# A nanobody against a bacterial flavodoxin-like protein

The binder, a nanobody, covered a surface made of two helices and the loops beside them, where exposed hydrophobic side chains lay among backbone groups and charged residues. The target was a bacterial flavodoxin-like domain-containing protein.

Target sequence: MAKQILIVYFTWSGNTCKIANLIHKEIGGTIFEIQPEVPYPNSYNATVEQAKKEIQAGYKPPLKTKIDHIESYDIIFVGSPNWWSTIAPPVATFLSEYDLSGKTIVPFCTHGGGGKGRMIRDIVKLCPKSTILEEFVIYGSGAGDAQANVSQWLLKIGITQLKR

Starting nanobody: QVQLQESGGGLVQPGGSLRLSCAASGDISSLLSVGWYRQSPGKQRELVATISDSGGAYHVYSVKGRFTISRENAKNAWYLQMNSLKPEDTGVYYCHALSFDGRRSWGQGTQVTVSS

Folding the sequences together gives this model.
């Protein structure tokens, strides 16, 4: 039986969206943008300050839409920018809102210089009954070699062998 | 810190079997998922299999049906049973663990060589 793949991501500047689309181009599956019901401000400084407060408070903003039939997916890619050394709050909402027991979670992260921070720790805490594969971490949107880096990562974690 | 030690590698003929073992020590109560990677000459290290704390296993397609990962939580050990070995399975096999704090730990590797 073919594995069913879901690619979910939150993006503010478009970097994480670009990486999600590169993954989708290579392996297919269903792609889904995580959107908070109340969008973040357009201003960088306002968004940075709001994110700081939300993360410090452990706030999980409500999401605009829900995924139907999450149970039908076997492998779930989860993409987030690094915000204050962790996942963005809408991603924390997504991971808390669904029963992901027995699912394979595949993290990917975009960052502006801080790497992955504590994103994996926080994903593990939210998905303690999931299998977590090795994450992809990339600066910005990866410039001109992003597709090659995504392809190499997907091969390393055995995902490209699932699509036949 | 978690320390990982592999055992069970060696030389085997095509079609043969080996069983790899990984023993974990240190802060072993923190392990979420555990597994095996391998590195063939001239290639990057690649996932072989992983198994979660709750027993959910994932095997890459090239080994599915031939290799079986298992985990003994009481002994803080996990195993890779390798059957129907092929020359392309040759490489250094590393055990791997993901801790609940998001830290990944690696063993030093054990050589598996499949040749006549």
């Amino acid at each position: 039986m073919a594995k069913q793949i879901l690619i979910v991501y939150f993006t503010w500047s478009g970097n994480t969206c670009k990486i999600a689309n590169l993954i989708h181009k290579e392996i297919g599956g269903t792609i889904f943008e995580i959107q908070p019901e109340v969008p973040y401000p357009n201003s960088y400084n306002a968004t940075v300050e709001q994110a700081k407060k939300e993360i410090q408070a452990g706030y999980k903003p409500p999401l605009k839409t829900k995924i139907d039939h999450i149970e039908s997916y076997d492998i779930i890619f989860v993409g987030s920018p690094n915000w204050w050394s962790t996942i963005a709050p809408p991603v924390a909402t997504f991971l808390s809102e669904y029963d992901l027991s027995g699912k394979t979670i595949v993290p990917f992260c975009t960052h502006g210089g801080g790497g992955k921070g504590r994103m994996i720790r926080d994903i593990v805490k939210l998905c303690p009954k999931s299998t977590i594969l090795e994450e992809f971490v990339i600066y910005g949107s990866g410039a001109g070699d992003a597709q090659a880096n995504v392809s190499q990562w997907l091969l390393k974690i055995g995902i490209t062998q699932l699509k036949r | 810190q978690v320390q990982l030690q592999e055992s069970g590698g060696g030389l085997v003929q095509p079609g043969g079997s080996l069983r790899l073992s990984c023993a974990a020590s240190g802060d072993i109560s923190s392990l979420l998922s555990v597994g095996w990677y391998r590195q063939s000459p001239g290639k990057q290290r690649e996932l072989v299999a992983t198994i979660s704390d709750s027993g959910g296993a994932y095997h890459v397609y090239s080994v599915k049906g031939r290799f079986t990962i298992s985990r003994e939580n009481a002994k803080n050990a996990w195993y890779l049973q390798m059957n129907s070995l092929k020359p392309e399975d040759t490489g250094v096999y590393y055990c791997h663990a993901l801790s609940f704090d998001g830290r990944r730990s690696w063993g030093q590797g054990t050589q598996v060589t499949v040749s006549s």

Nothing here was measured: the complexes were predicted, and effects on binding were computed from their interfaces. Substitutions always refer to the binder, numbered sequentially rather than by an antibody scheme.

## CDR3 and the helix carrying V124

The first round tested L98I, where the leucine rested against target V124 and I132. The variant was predicted to be a weaker binder than the running best, then the starting design. It could not be placed reliably on the target. Isoleucine is as hydrophobic as leucine but branches nearer the backbone, so shape probably mattered.

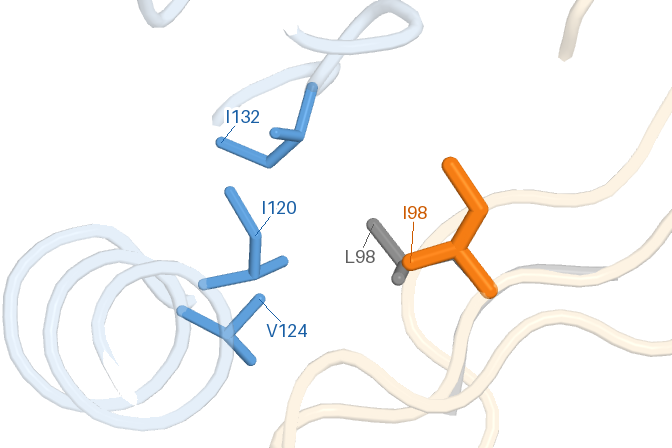
L98I overlaid on the earlier pose near I120, V124 and I132, with the old side chain gray, the new one orange and target residues blue. Only one of the repeated predictions is pictured each time, with dashes for its possible hydrogen bonds; the text counts only contacts that most of the models share.

G102Y put a ring on a glycine that grazed target I120 and R121. The prediction was a regression from the running best. The binding mode became uncertain, perhaps because the ring crowded the helix or the loop needed glycine's flexibility.

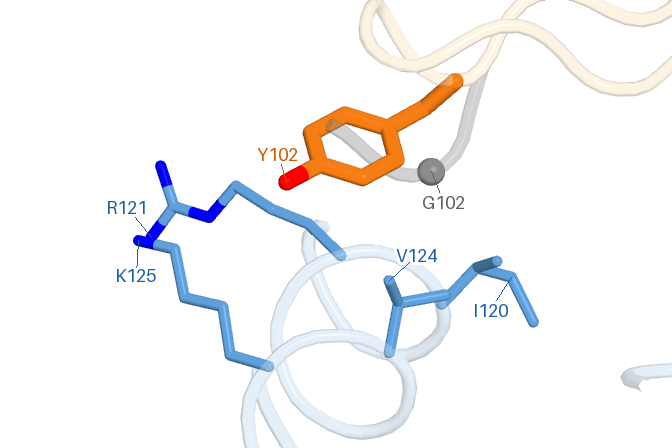
G102Y near target I120, R121, V124 and K125.

## CDR2 along the surface from K129 to L133

S54D replaced a serine in slight contact with target K129. This variant might well bind as tightly as the running best, according to the prediction, and was not kept. The aspartate made no lasting contact, so a nearby opposite charge apparently did not suffice for a salt bridge.

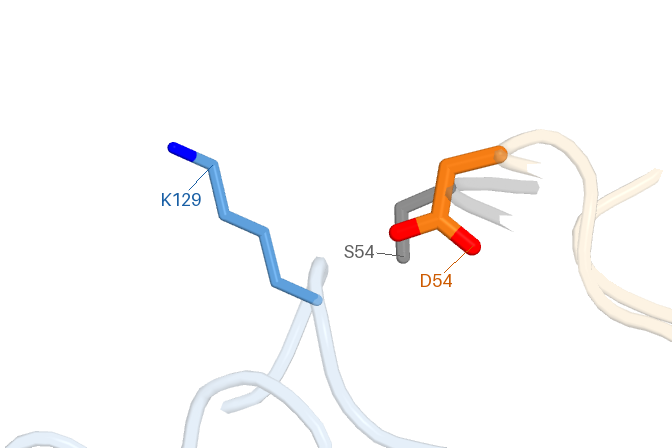
S54D beside target K129.

Y58F removed the hydroxyl from a tyrosine lying against target L133. The variant was predicted to associate more readily and became the running best. The phenylalanine touched both L133 and I159, although binder S62 lost its hydrogen bonding to target Q161. A wholly nonpolar ring probably suited this hydrophobic patch better.

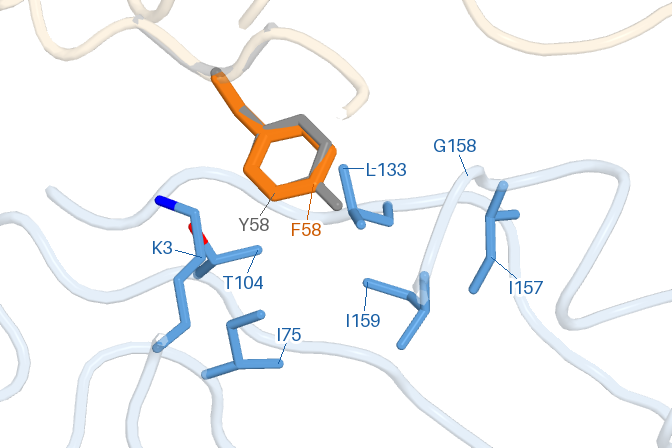
Y58F among target T104, L133, I157 and I159.

F58D exchanged that ring, with its contacts to target L133 and I159, for a carboxylate. The variant showed greatly reduced predicted binding. No dependable arrangement emerged, consistent with losing hydrophobic contact and paying to strip water from a charge.

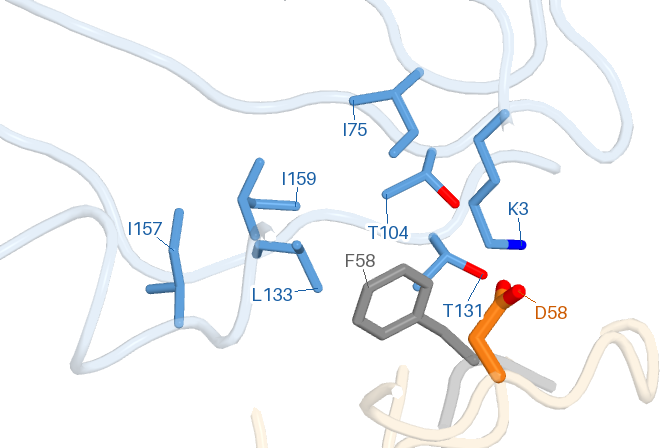
F58D overlaid on the earlier pose near target T104, L133 and I159.

## Small residues in the loops and their surroundings

G102Q gave the glycine beside target I120 and R121 a neutral, polar side chain. Carrying it, the binder was predicted to be severely impaired. Its placement was unreliable, as with tyrosine, suggesting that the difficulty went beyond aromatic bulk.

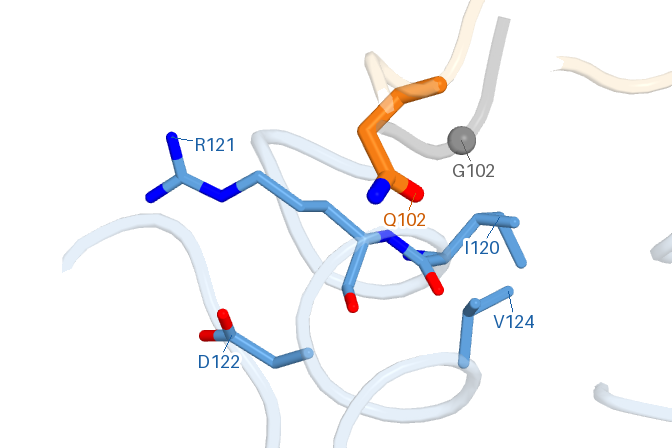
G102Q overlaid on the earlier pose near target I120, R121 and V124.

S52D changed a serine that brushed target S130 and T131. The variant was a far weaker binder in the prediction, with no settled position. The backbone carbonyls of this target loop may have repelled the carboxylate.

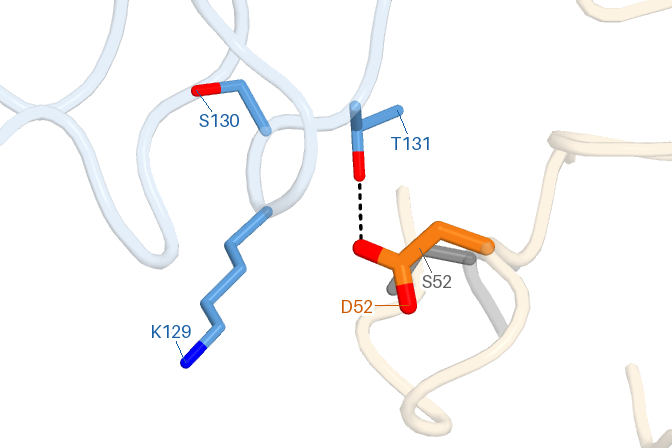
S52D near target K129, S130 and T131.

G102K introduced a positive charge where glycine skimmed target I120 and R121. The computed result was a large regression, and the complex was poorly defined. Repulsion from R121 may have contributed, but could not explain the losses with neutral side chains.

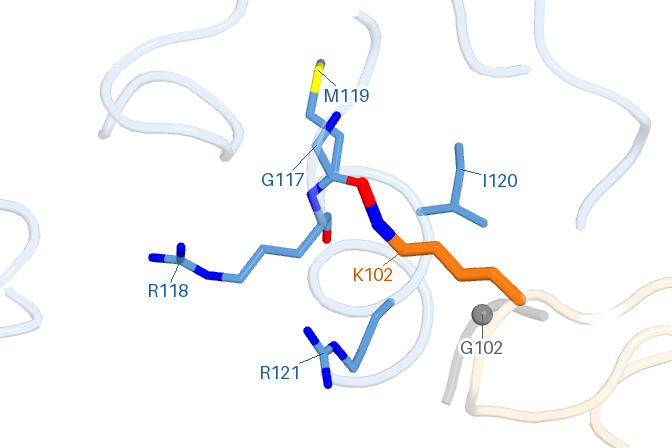
G102K near target R118, I120 and R121.

G56A/G102R replaced two glycines, the first lightly touching target T131 and the second I120 and R121. By prediction, this variant might well bind far less tightly than the running best. No trustworthy pose was found. The loss fitted earlier results at position 102, but the effect of G56A could not be separated.

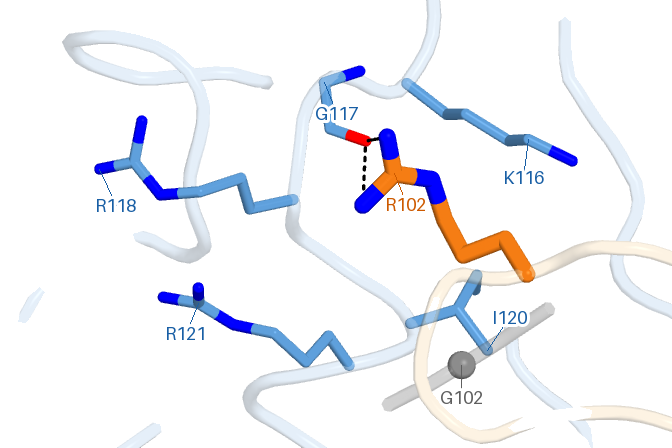
G102R, from the G56A/G102R variant, near target K116, I120 and R121.

S52R/F100L changed the serine beside target S130 and T131 together with a phenylalanine resting on target V124. The variant was expected to associate more readily, and both substitutions were carried forward. R52 formed hydrogen bonds to the backbone of target C127, P128 and S130, while L100 only grazed R121 and V124. Arginine can donate to carbonyls where aspartate cannot, which offered a plausible explanation, but neither substitution was tested alone.

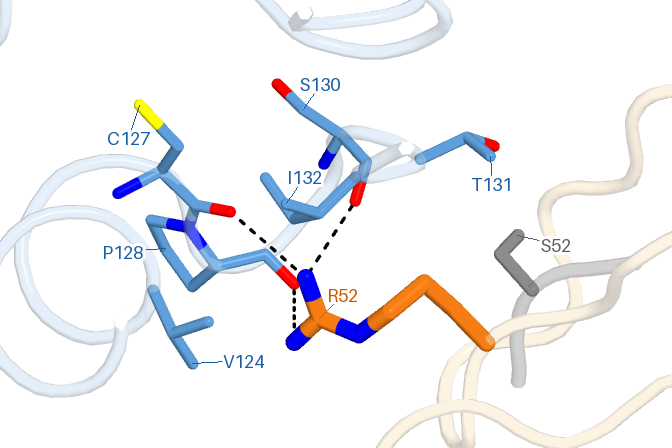
S52R, from the S52R/F100L variant, beside target C127, P128 and S130.

F58S shrank the ring that now lay against target T104 and L133. The variant showed sharply reduced computed binding and could not be positioned with confidence. Since serine is uncharged, the loss shared with aspartate pointed to a need for a large hydrophobic side chain.

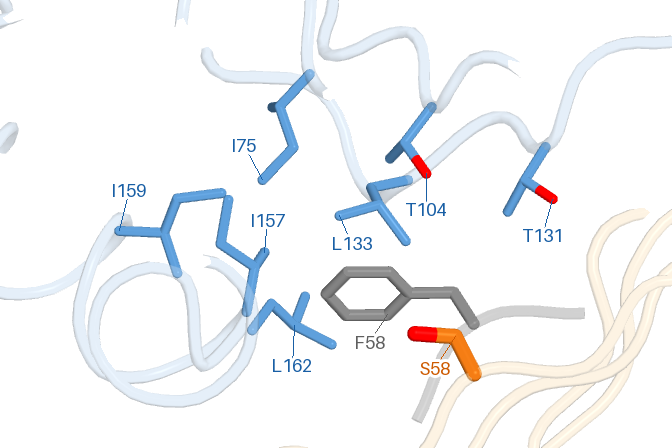
F58S near target T104, L133, I157 and I159.

## CDR3 and the segment from I132 to E135

S99L replaced a serine with no persistent target contact. Carrying it, the binder was improved in predicted binding and became the running best. The leucine made no lasting contact either. Elsewhere, binder L47 met target L133 and binder R52 settled against target S130 and T131, while binder G56 lost a backbone hydrogen bond to T131. The contacts did not clearly explain the gain, which may have come through the shape of CDR3.

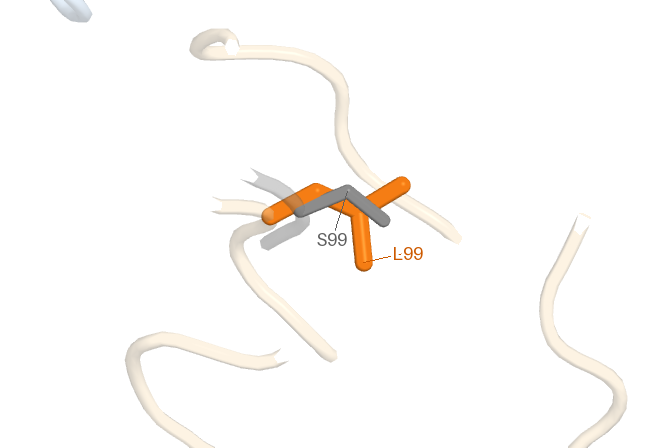
S99L, with no target residue close enough to be drawn.

L98F enlarged the leucine touching target I132. The variant was predicted to be a much weaker binder. The ring lay against target I120 instead, and binder L47 lost contact with target L133. Binder R52 gave up its contact with target S130 and its hydrogen bond to P128, lying against that proline instead. Together with L98I, this suggested a site fitted closely to leucine's shape.

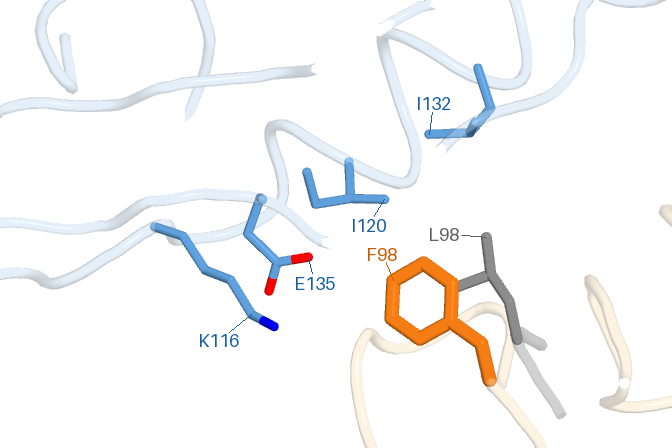
L98F among target K116, I120, I132 and E135.

R104Q neutralized an arginine that lay along target E134 and formed a salt bridge with E135, close to the like-charged K116. The prediction was a steep regression, with no reliable pose. Losing the salt bridge probably outweighed any relief from repulsion by K116.

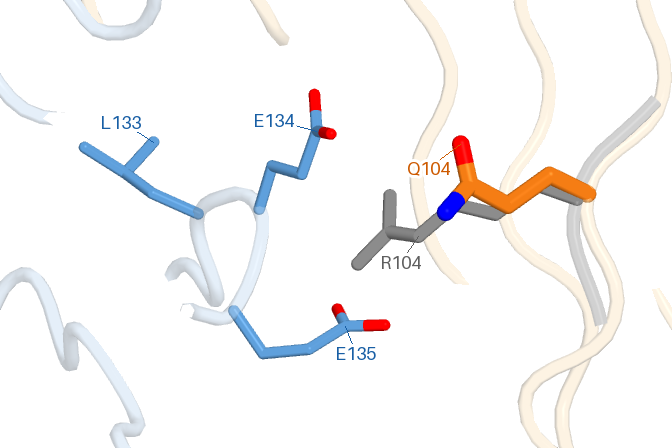
R104Q overlaid on the earlier pose near target L133, E134 and E135.

G102W placed the largest side chain where glycine lightly met target K116, I120 and R121. The model indicated that this variant might well bind much less tightly, and left its position uncertain. Aromatic, polar and charged replacements had all lost ground, so limited room or a backbone shape favoring glycine seemed likely.

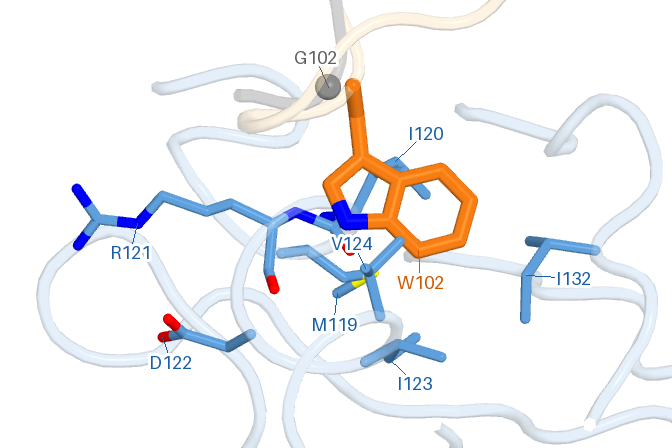
G102W overlaid on the earlier pose near target I120, R121, V124 and I132.

D101Y/R104K changed an aspartate grazing target R121 and the arginine paired with target E135. The variant was predicted to associate far less readily, and no credible complex emerged. Lysine kept the charge but may have lacked arginine's reach and hydrogen-bonding geometry. D101Y could equally have been responsible.

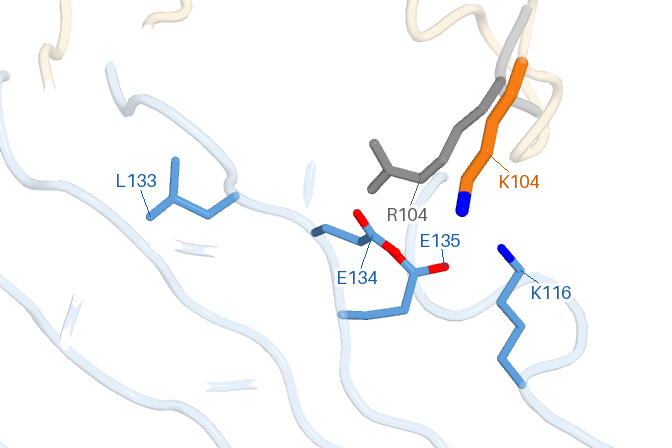
R104K, from the D101Y/R104K variant, overlaid on the earlier pose near target K116, E134 and E135.

## CDR1 and the loop from C127 to S130

L32Y replaced a leucine resting on target V124. The variant showed improved predicted binding and was kept. The tyrosine covered target V124, P128 and I132 and formed hydrogen bonds to the backbone of C127 and S130. Binder L47 lost its contact with target L133, and binder R52 no longer lay closely against S130 and T131. Tyrosine probably suited this site because its ring could cover nonpolar surface while its hydroxyl reached the backbone.

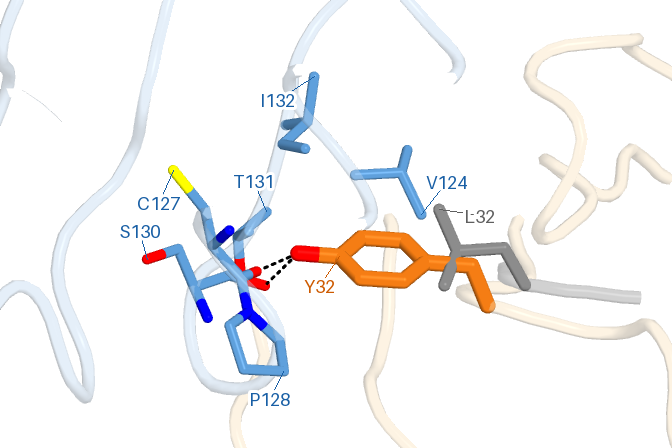
L32Y among target V124, C127, P128, S130 and I132.

## The assembled interface

The overall best design carried L32Y/S52R/Y58F/S99L/F100L. It was predicted to bind far better than the starting nanobody, with a confidently modelled interface.

Final nanobody: QVQLQESGGGLVQPGGSLRLSCAASGDISSLYSVGWYRQSPGKQRELVATIRDSGGAFHVYSVKGRFTISRENAKNAWYLQMNSLKPEDTGVYYCHALLLDGRRSWGQGTQVTVSS

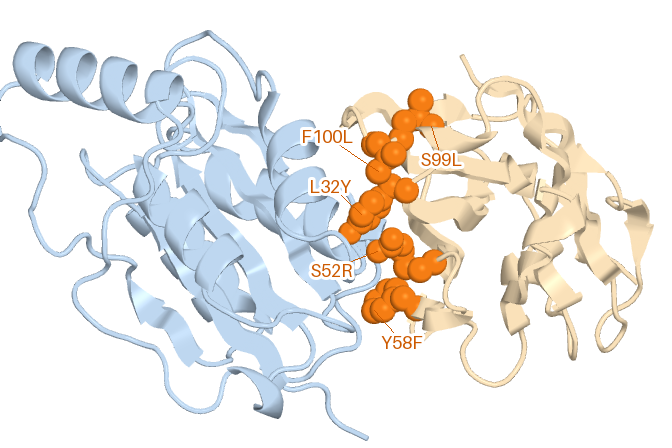
The final complex, with the target pale blue, the binder pale orange and side chains that differ from the start as orange spheres.

## What this target wants from a binder

The predictions favored hydrophobic cover on two patches. Target V124 and I132 took leucine at binder position 98 and tyrosine at 32, while the patch around target L133 took phenylalanine at 58. The target backbone from C127 to S130 offered hydrogen bonds to that tyrosine and to arginine at 52, although the arginine was tested only alongside F100L. Arginine at 104 supplied the salt bridge to target E135. Leucine at 99 helped without a direct contact.

The framework also contributed, though it was never varied. Binder Y37 hydrogen-bonded to target E134, Q44 and L47 to the backbone of target Q152 and K156, and V60 and Y61 lay against target G158 and Q161.

The predictions argued against isoleucine or phenylalanine at 98, small polar or acidic residues at 58, aspartate at 52 and loss of the arginine at 104. At 102, beside target I120 and R121, they favored glycine over every replacement tried.